# A minibinder on the helix and sheet surface of a DUF4468 protein

The surface covered by this minibinder combines a helical stretch with neighbouring β-strands, where aliphatic and aromatic side chains lie among lysines and other polar groups. It belongs to a DUF4468 domain-containing protein from *Chryseobacterium*.

Target sequence: MKSKLFLLLILYSGFVLGQDIKPITKAVSEISQIKNYTVKTVPNSYFMDQGKTTDNGIELKGFYSSGQLRKMEHFVGLSAWNIVTQYFLSEKGELIFVYSKKYRTLDENGSMKKPQKVSEARYYYIRGKLVKKLKVPAEQDPETNYLYEAKILEEDLRRYK

Starting binder, 87 residues: QQELEYDGQEGDVLVFIDSDDTVYILALVDGNVYVNVVTDDDEEVDPIVIQKNPKDGDIVKFKHKDTLLILRFSLDDDGNYTFTPLN

Backbone model:
Amino acid sequence: MKSKLFLLLILYSGFVLGQDIKPITKAVSEISQIKNYTVKTVPNSYFMDQGKTTDNGIELKGFYSSGQLRKMEHFVGLSAWNIVTQYFLSEKGELIFVYSKKYRTLDENGSMKKPQKVSEARYYYIRGKLVKKLKVPAEQDPETNYLYEAKILEEDLRRYK
Amino acid sequence: QQELEYDGQEGDVLVFIDSDDTVYILALVDGNVYVNVVTDDDEEVDPIVIQKNPKDGDIVKFKHKDTLLILRFSLDDDGNYTFTPLN
């Protein structure tokens, strides 16, 4: 039974390595290269109506290919920072990767400047478990539970309109 | 010298994988070019600063074992950047 043996080998390799990110990296690259996404935008007004108000607004984009949500992009505009978090989903709808970036938007004098990325973090998931974190710089703010957050954002996408 | 297998792309960030399946993740953060070198072993490696304050057009070089990355750094006025392999 060649197909069953091949399936077992794939599963075995995934469990044994635990921290192998290469399949996730390649899947994320494929998701990033899809050309014909249907994009649904949940605007700041939706979040304001939910009582989620920030100085520079909140926006959520869902990216669908063939009716499947493959990526979400979450923007949070704070007084001095923009936080952009991207969520990548497998064909089964499971979270596989999160990329969060923090940009400084004010200069030393409190004036607006072009955003400059001051930190980023990558989180890799296999079957609902966090298996690897890469933070730049290594010390950052406390972690968000992105598995939980992704569920909330998927619900926001469903509820809007 | 190992050949690079891919760039993976996540929006504006590039990932390179060599023929030994070592993953190199390059990013511009706070004015510095960092690399994370990810292998199958369980060693945790902090990000490495490989160049401070790069300018548009600078050549960025990084070597790990038999893999040599020679990259042209591009940066526009809006802060968008990319790394283009030269080798």

All structures and binding outcomes described here were computed, not measured. Each variant was made from the best design so far and compared with it. Replaced residues belong to the binder, and their contact partners to the target.

## Leu28Lys and Asn36Tyr

Leu28, on the binder's third strand, grazed target Lys117, while Asn36, on the fourth, rested against Leu134. Predicted binding was far weaker, and the starting design was retained. No reliable pose emerged, so the cause is uncertain, though added positive charge near Lys117 or crowding at Leu134 could have contributed.

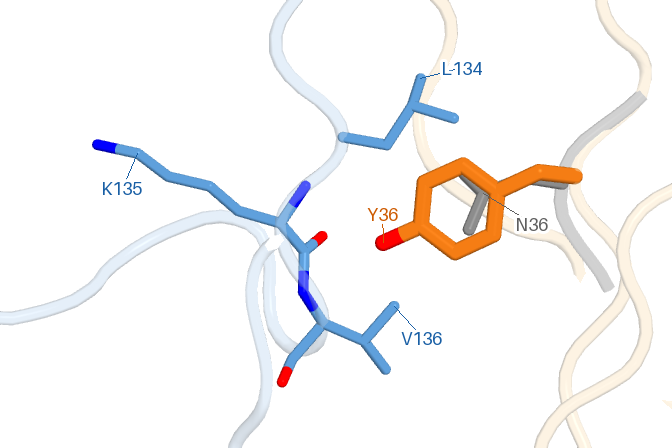
Asn36Tyr, laid onto the earlier pose, with the old side chain gray, the new one orange and target Leu134, Lys135 and Val136 blue. The close-ups each come from a single predicted structure, whose polar contacts are dashed; the text goes by what most predictions agree on, which may be fewer bonds.

## Val23Ile and Ala27Thr

Along the third strand, Val23 lay against target Lys22 and Ala27 scarcely reached Glu120. The predicted effect was positive, and both replacements were carried forward. Ile23 touched Ile21 as well as Lys22, while Thr27 hydrogen-bonded to Lys117 and Glu120 and packed against Glu120 and Val136. Each slightly larger side chain seemed to suit its surroundings, one adding hydrocarbon beside hydrocarbon and the other a hydroxyl beside charged groups, although their contributions were not separated.

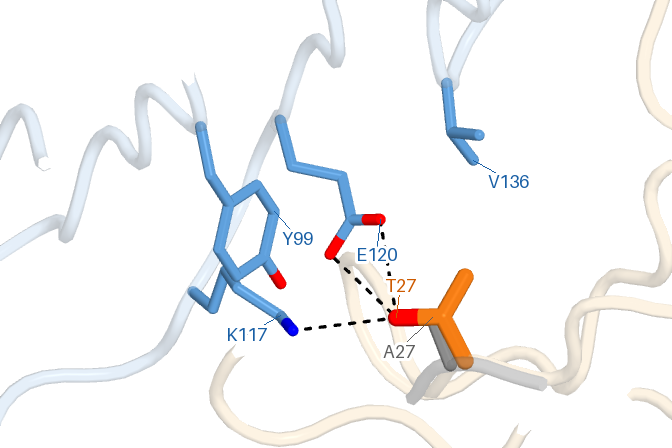
Ala27Thr with target Tyr99, Lys117, Glu120 and Val136.

## Tyr34Arg and Asp46Ala

Tyr34, on the fourth strand, leaned on target Val136, and loop residue Asp46 brushed Ala138. The modelled interaction became much weaker, and the pair was dropped. The binder could not be placed with confidence. Exchanging an aromatic ring for a charge beside valine was a plausible cause, but the loop replacement may have shared responsibility.

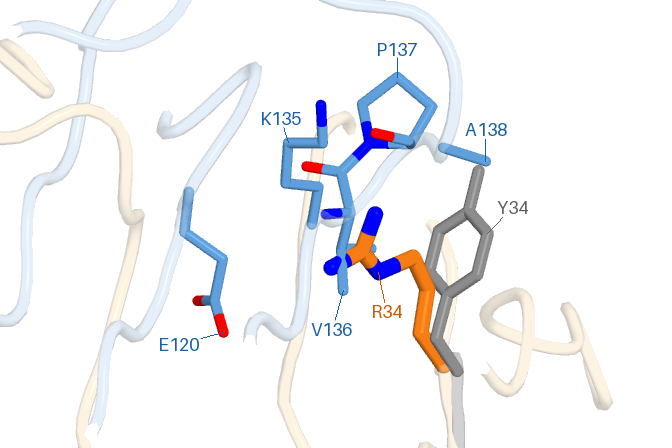
Tyr34Arg, laid onto the earlier pose, with target Glu120, Val136 and Ala138.

## Asp7Tyr and Phe16Val

Asp7, on the first strand, touched target Thr25 and made a backbone hydrogen bond with Ser29; Phe16, on the second, had no steady partner. Predicted binding was stronger, making this the best design so far. Tyr7 lay against Lys26 and Ser29, and binder Gln9 and Glu10 gained packing with Val28 and Gln86, respectively. A better fit along the target helix was a likely reason, though Val16 could have acted indirectly.

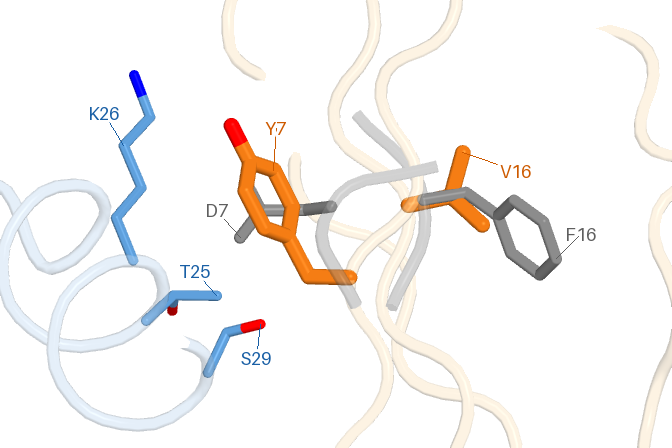
Asp7Tyr and Phe16Val with target Thr25, Lys26 and Ser29.

## Glu10His and Asp40Asn

Glu10, on the first strand, formed a salt bridge with target Lys71 and a hydrogen bond with Gln86. Loop residue Asp40 sat near the like charge of Asp20. The predicted effect was neutral, and neither replacement was kept. His10 only grazed Arg122, while Asn40 met Gln19 and Asp20, so relief of repulsion may have offset the lost bonds.

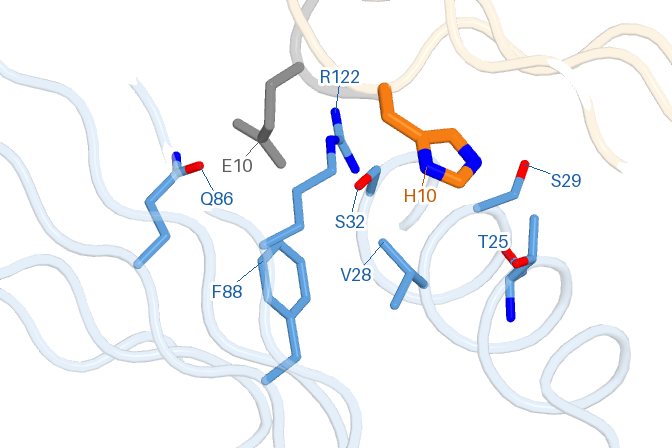
Glu10His with target Ser32, Gln86, Phe88 and Arg122.

## Glu10Asp and Asp30Gly

Glu10 engaged target Lys71 and Gln86, while loop residue Asp30 touched Val118 and bonded backbone to backbone with Lys117. Predicted binding hardly changed, and the variant was set aside. Asp10 preserved the polar bonds and added one to Ser32. Gly30 retained the backbone bond, which evidently needed no side chain.

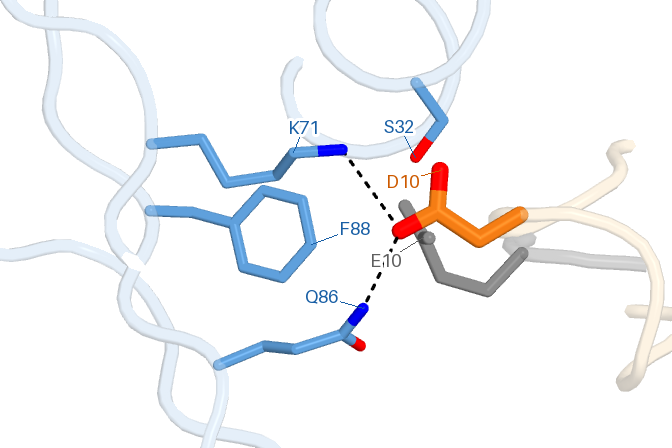
Glu10Asp with target Ser32, Lys71, Gln86 and Phe88.

## Asp21Asn and Glu43Ala

Asp21, on the third strand, formed a salt bridge with target Lys22; loop residue Glu43 skimmed Lys132 and Lys133. The modelled interaction held level, and the pair was not adopted. Asn21 still packed against Lys22, and Ala43 brushed Lys132. The lost bridge may have been worth little, as is common where water competes for charges.

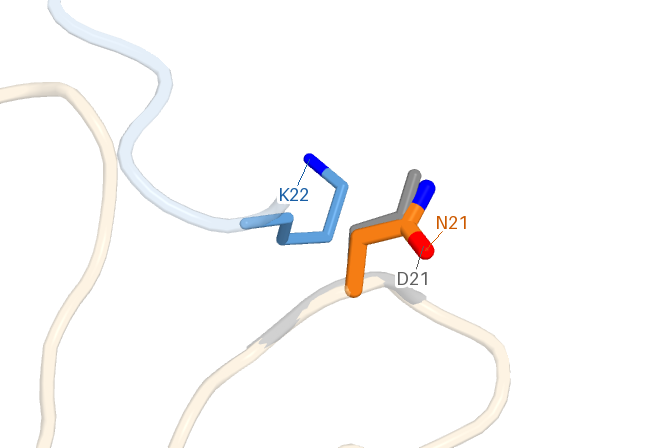
Asp21Asn with target Lys22.

## Gln9Glu and Glu10Phe

Gln9 touched target Val28 and Phe97 and hydrogen-bonded to Arg122, while its neighbour Glu10 held Lys71 and Gln86. With predicted binding about the same, neither replacement was retained. Glu9 formed a salt bridge with Arg122, and Phe10 packed against Lys71 and Gln86 with a backbone bond to Ser32. One ion pair may simply have substituted for another.

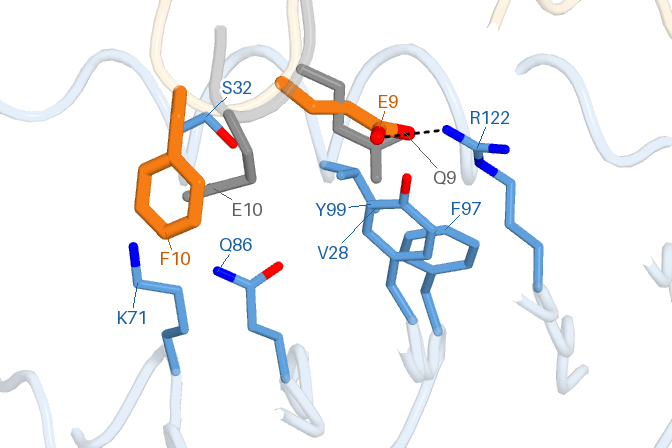
Glu10Phe and Gln9Glu with target Val28, Lys71, Gln86 and Arg122.

## Val13Ala and Asp30Thr

Val13, on the second strand, rested on target Tyr99, and Asp30 contacted Lys117 and Val118. The predicted effect was negligible, so the best design so far stood. Ala13 lost the Tyr99 packing, while Thr30 kept the backbone bond. A new hydrogen bond from binder Asp12 to Tyr99 possibly compensated.

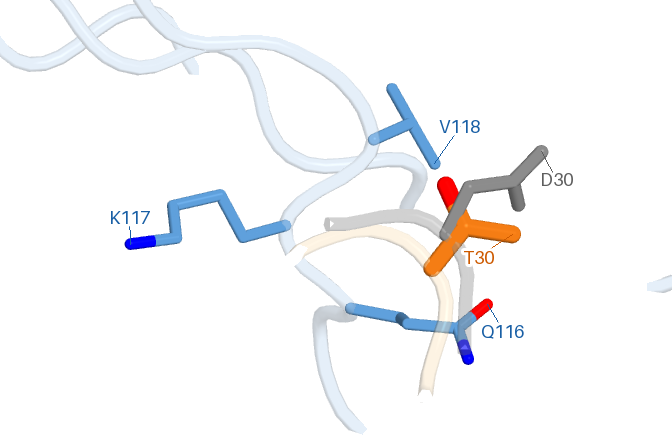
Asp30Thr with target Gln116, Lys117 and Val118.

## Glu10Asn and Asp77Tyr

Glu10 bonded with target Lys71 and Gln86, and loop residue Asp77 had a backbone hydrogen bond with Lys114. Predicted binding stayed similar, and the variant went no further. Asn10 kept only the Gln86 bond. Tyr77 added packing and hydrogen bonding with Lys114, but binder Asp78 lost its salt bridge to that lysine, suggesting an even trade overall.

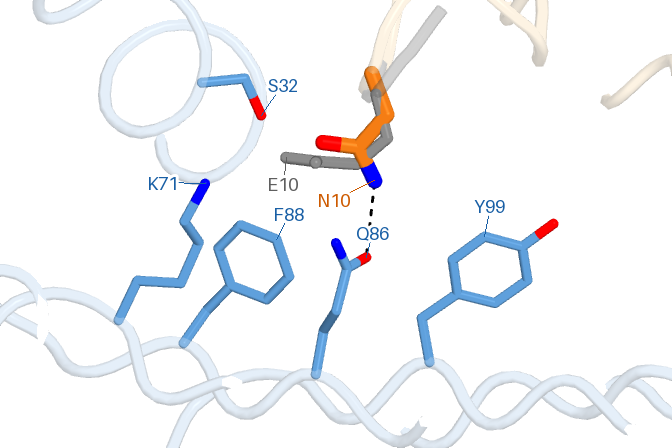
Glu10Asn with target Ser32, Lys71 and Gln86.

## Asp12Glu and Tyr34Met

Loop residue Asp12 formed salt bridges with target Lys101 and Lys117, while Tyr34 covered Val136. The modelled interaction was essentially unchanged, and both original residues stayed. Glu12 paired with Lys101 alone, and Met34 maintained the Val136 contact. Set beside the arginine variant, this suggested that nonpolar packing mattered more at position 34 than the ring itself.

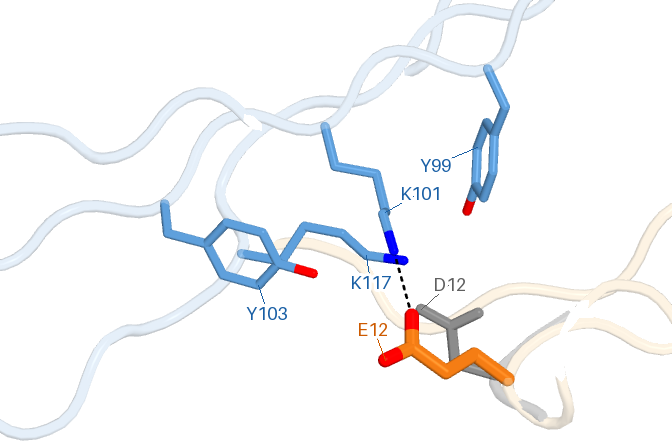
Asp12Glu with target Tyr99, Lys101, Tyr103 and Lys117.

## Ile23Glu and Asp30Asn

Ile23 packed against target Ile21 and Lys22, and Asp30 met Lys117 and Val118. The predicted effect was negative, and the pair was discarded. Asn30 preserved the old contacts, whereas Glu23 left its partners and hydrogen-bonded to Thr25. Since other replacements at position 30 had been tolerated, lost hydrophobic packing at position 23 was the likelier cause.

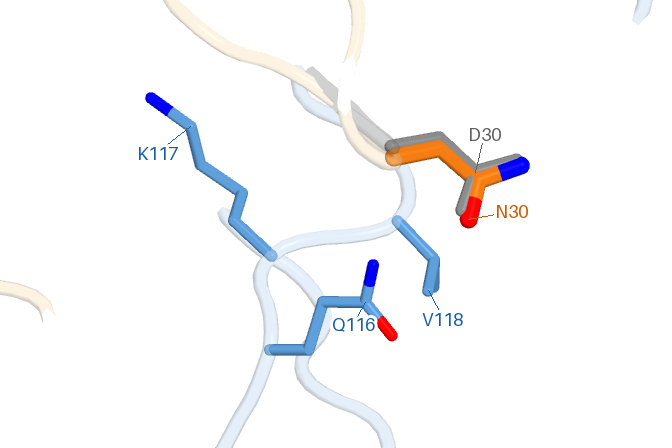
Asp30Asn with target Gln116, Lys117 and Val118.

## Val13Leu and Glu43Asp

Val13 touched target Tyr99, while Glu43 lay just within reach of Lys132 and Lys133. Predicted binding remained comparable, and neither replacement advanced. Leu13 reached both Tyr99 and Arg122, and Asp43 had no lasting contact. Binder Gln9 lost its hydrogen bond to Arg122, perhaps cancelling the added packing.

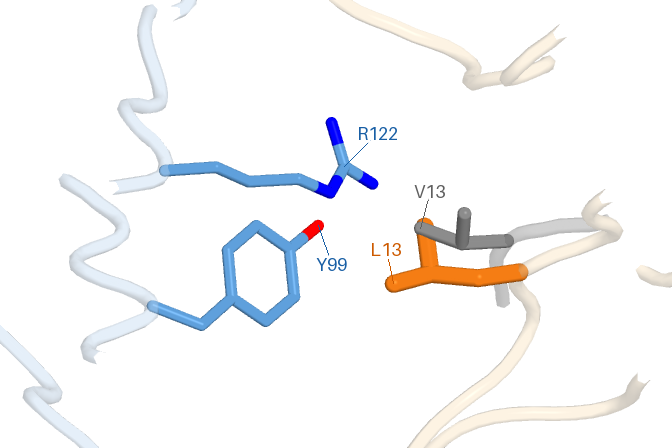
Val13Leu with target Tyr99 and Arg122.

## Val13Gly and Asp40Ala

Val13 lay on target Tyr99, and Asp40 faced the negative charge of Asp20. The modelled interaction grew stronger, and both replacements were kept. Gly13 merely brushed Arg122, and Ala40 had no steady partner, but the binder's first strand rearranged its contacts. Its Tyr6 took over target Lys26 from Tyr7, its Gln9 gained backbone bonding with Ser29, and its Glu10 reached Thr25.

Removing the Val13 side chain may have allowed this shift while Ala40 eased repulsion. Neither alone can be credited, particularly as earlier variants containing Ala13 or uncharged Asn40 had brought no predicted gain.

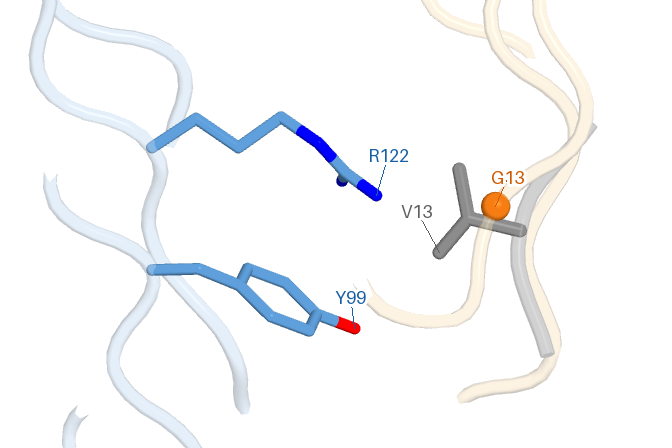
Val13Gly with target Tyr99 and Arg122.

## Gln9Leu and Asp42Leu

Gln9 now bonded through its backbone to target Ser29, and loop residue Asp42 formed a salt bridge with Lys132. There was little predicted effect, and the pair was left behind. Leu9 retained the backbone bonding. Leu42 exchanged the bridge for packing against Gln19 and Ile21 and a backbone bond with Lys132, apparently of similar worth.

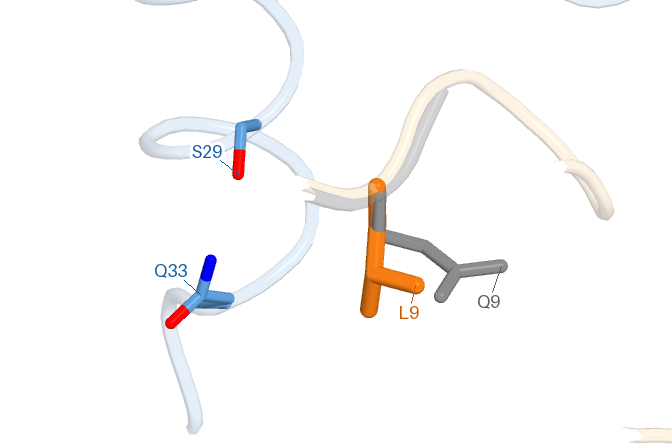
Gln9Leu with target Ser29 and Gln33.

## Glu10Ile and Asp12Trp

In its new setting, Glu10 paired with target Arg122, hydrogen-bonded to Thr25 and Tyr124, and touched Val28 and Phe97. Asp12 bonded to Tyr99 and bridged Lys101 and Lys117. Predicted binding was weaker, so both acids stayed. Ile10 lost steady contact, while Trp12 packed against Val28, Phe88, Phe97 and Tyr99. This hydrophobic contact probably failed to repay the lost polar network.

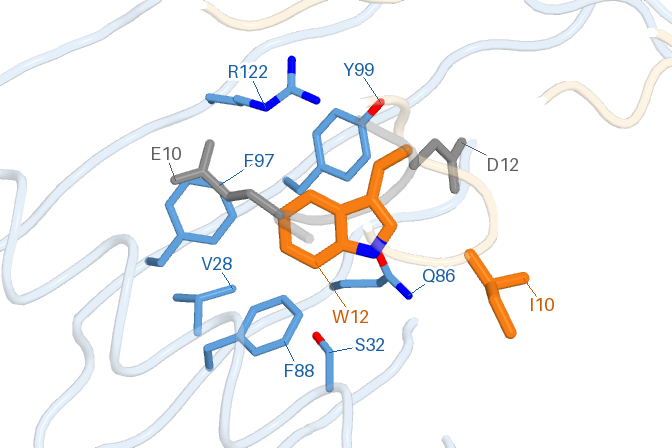
Asp12Trp and Glu10Ile with target Val28, Phe88, Phe97, Tyr99 and Arg122.

## Gly31Glu and Asp42Val

Loop residue Gly31 grazed target Gln116, and Asp42 paired with Lys132. The modelled interaction was about as strong as before, and the variant was not kept. Glu31 still only skimmed Gln116, and Val42 had no steady partner, suggesting again that the Lys132 bridge was dispensable.

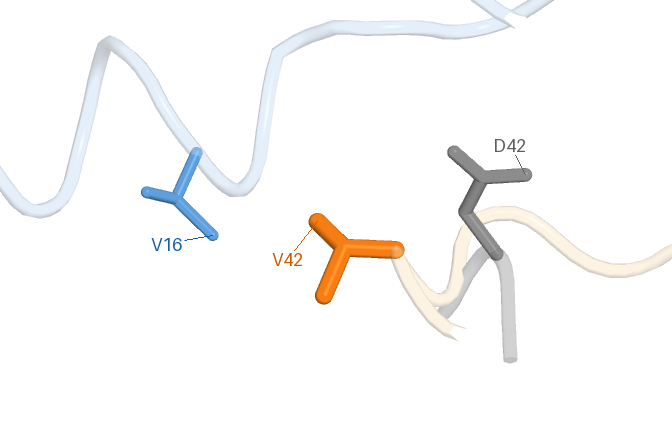
Asp42Val, with the old binder laid onto the new pose, near target Val16.

## The resulting design and the target's preferences

The best design overall combined Asp7Tyr, Val13Gly, Phe16Val, Val23Ile, Ala27Thr and Asp40Ala. Its predicted binding was far stronger than that of the start, and its interface was modelled with confidence.

Final sequence: QQELEYYGQEGDGLVVIDSDDTIYILTLVDGNVYVNVVTADDEEVDPIVIQKNPKDGDIVKFKHKDTLLILRFSLDDDGNYTFTPLN

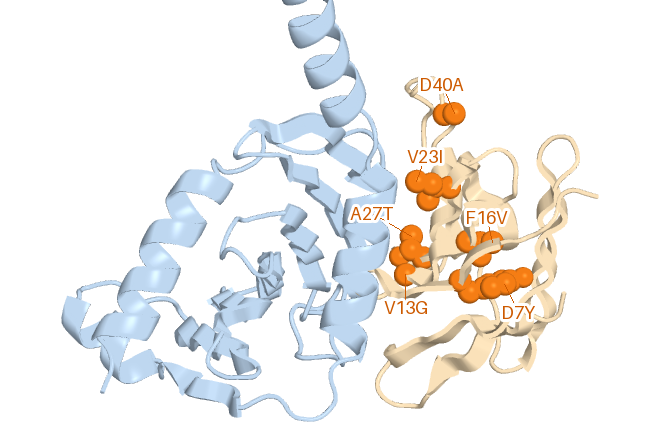
The final complex, with the target pale blue, the binder pale orange and side chains differing from the start as orange spheres.

The predictions favor nonpolar side chains facing the target's aliphatic patches: isoleucine at binder position 23 against Ile21 and Lys22, and tyrosine or methionine at 34 against Val136. Binder Val29 and Val38 also packed on these patches but were never varied. For the polar regions, the favored combination has threonine at 27 beside target Lys117 and Glu120, and acids at 10 and 12 facing Arg122, Lys101 and Lys117. Tyrosine at 7 with valine at 16, and glycine at 13 with alanine at 40, are supported as pairs. Position 30 bonded through its backbone and accepted varied side chains.

The predictions argue against glutamate at 23, arginine at 34, lysine at 28 together with tyrosine at 36, and exchanging both acids at 10 and 12 for hydrophobic residues. Each of these cautions rests on a paired replacement.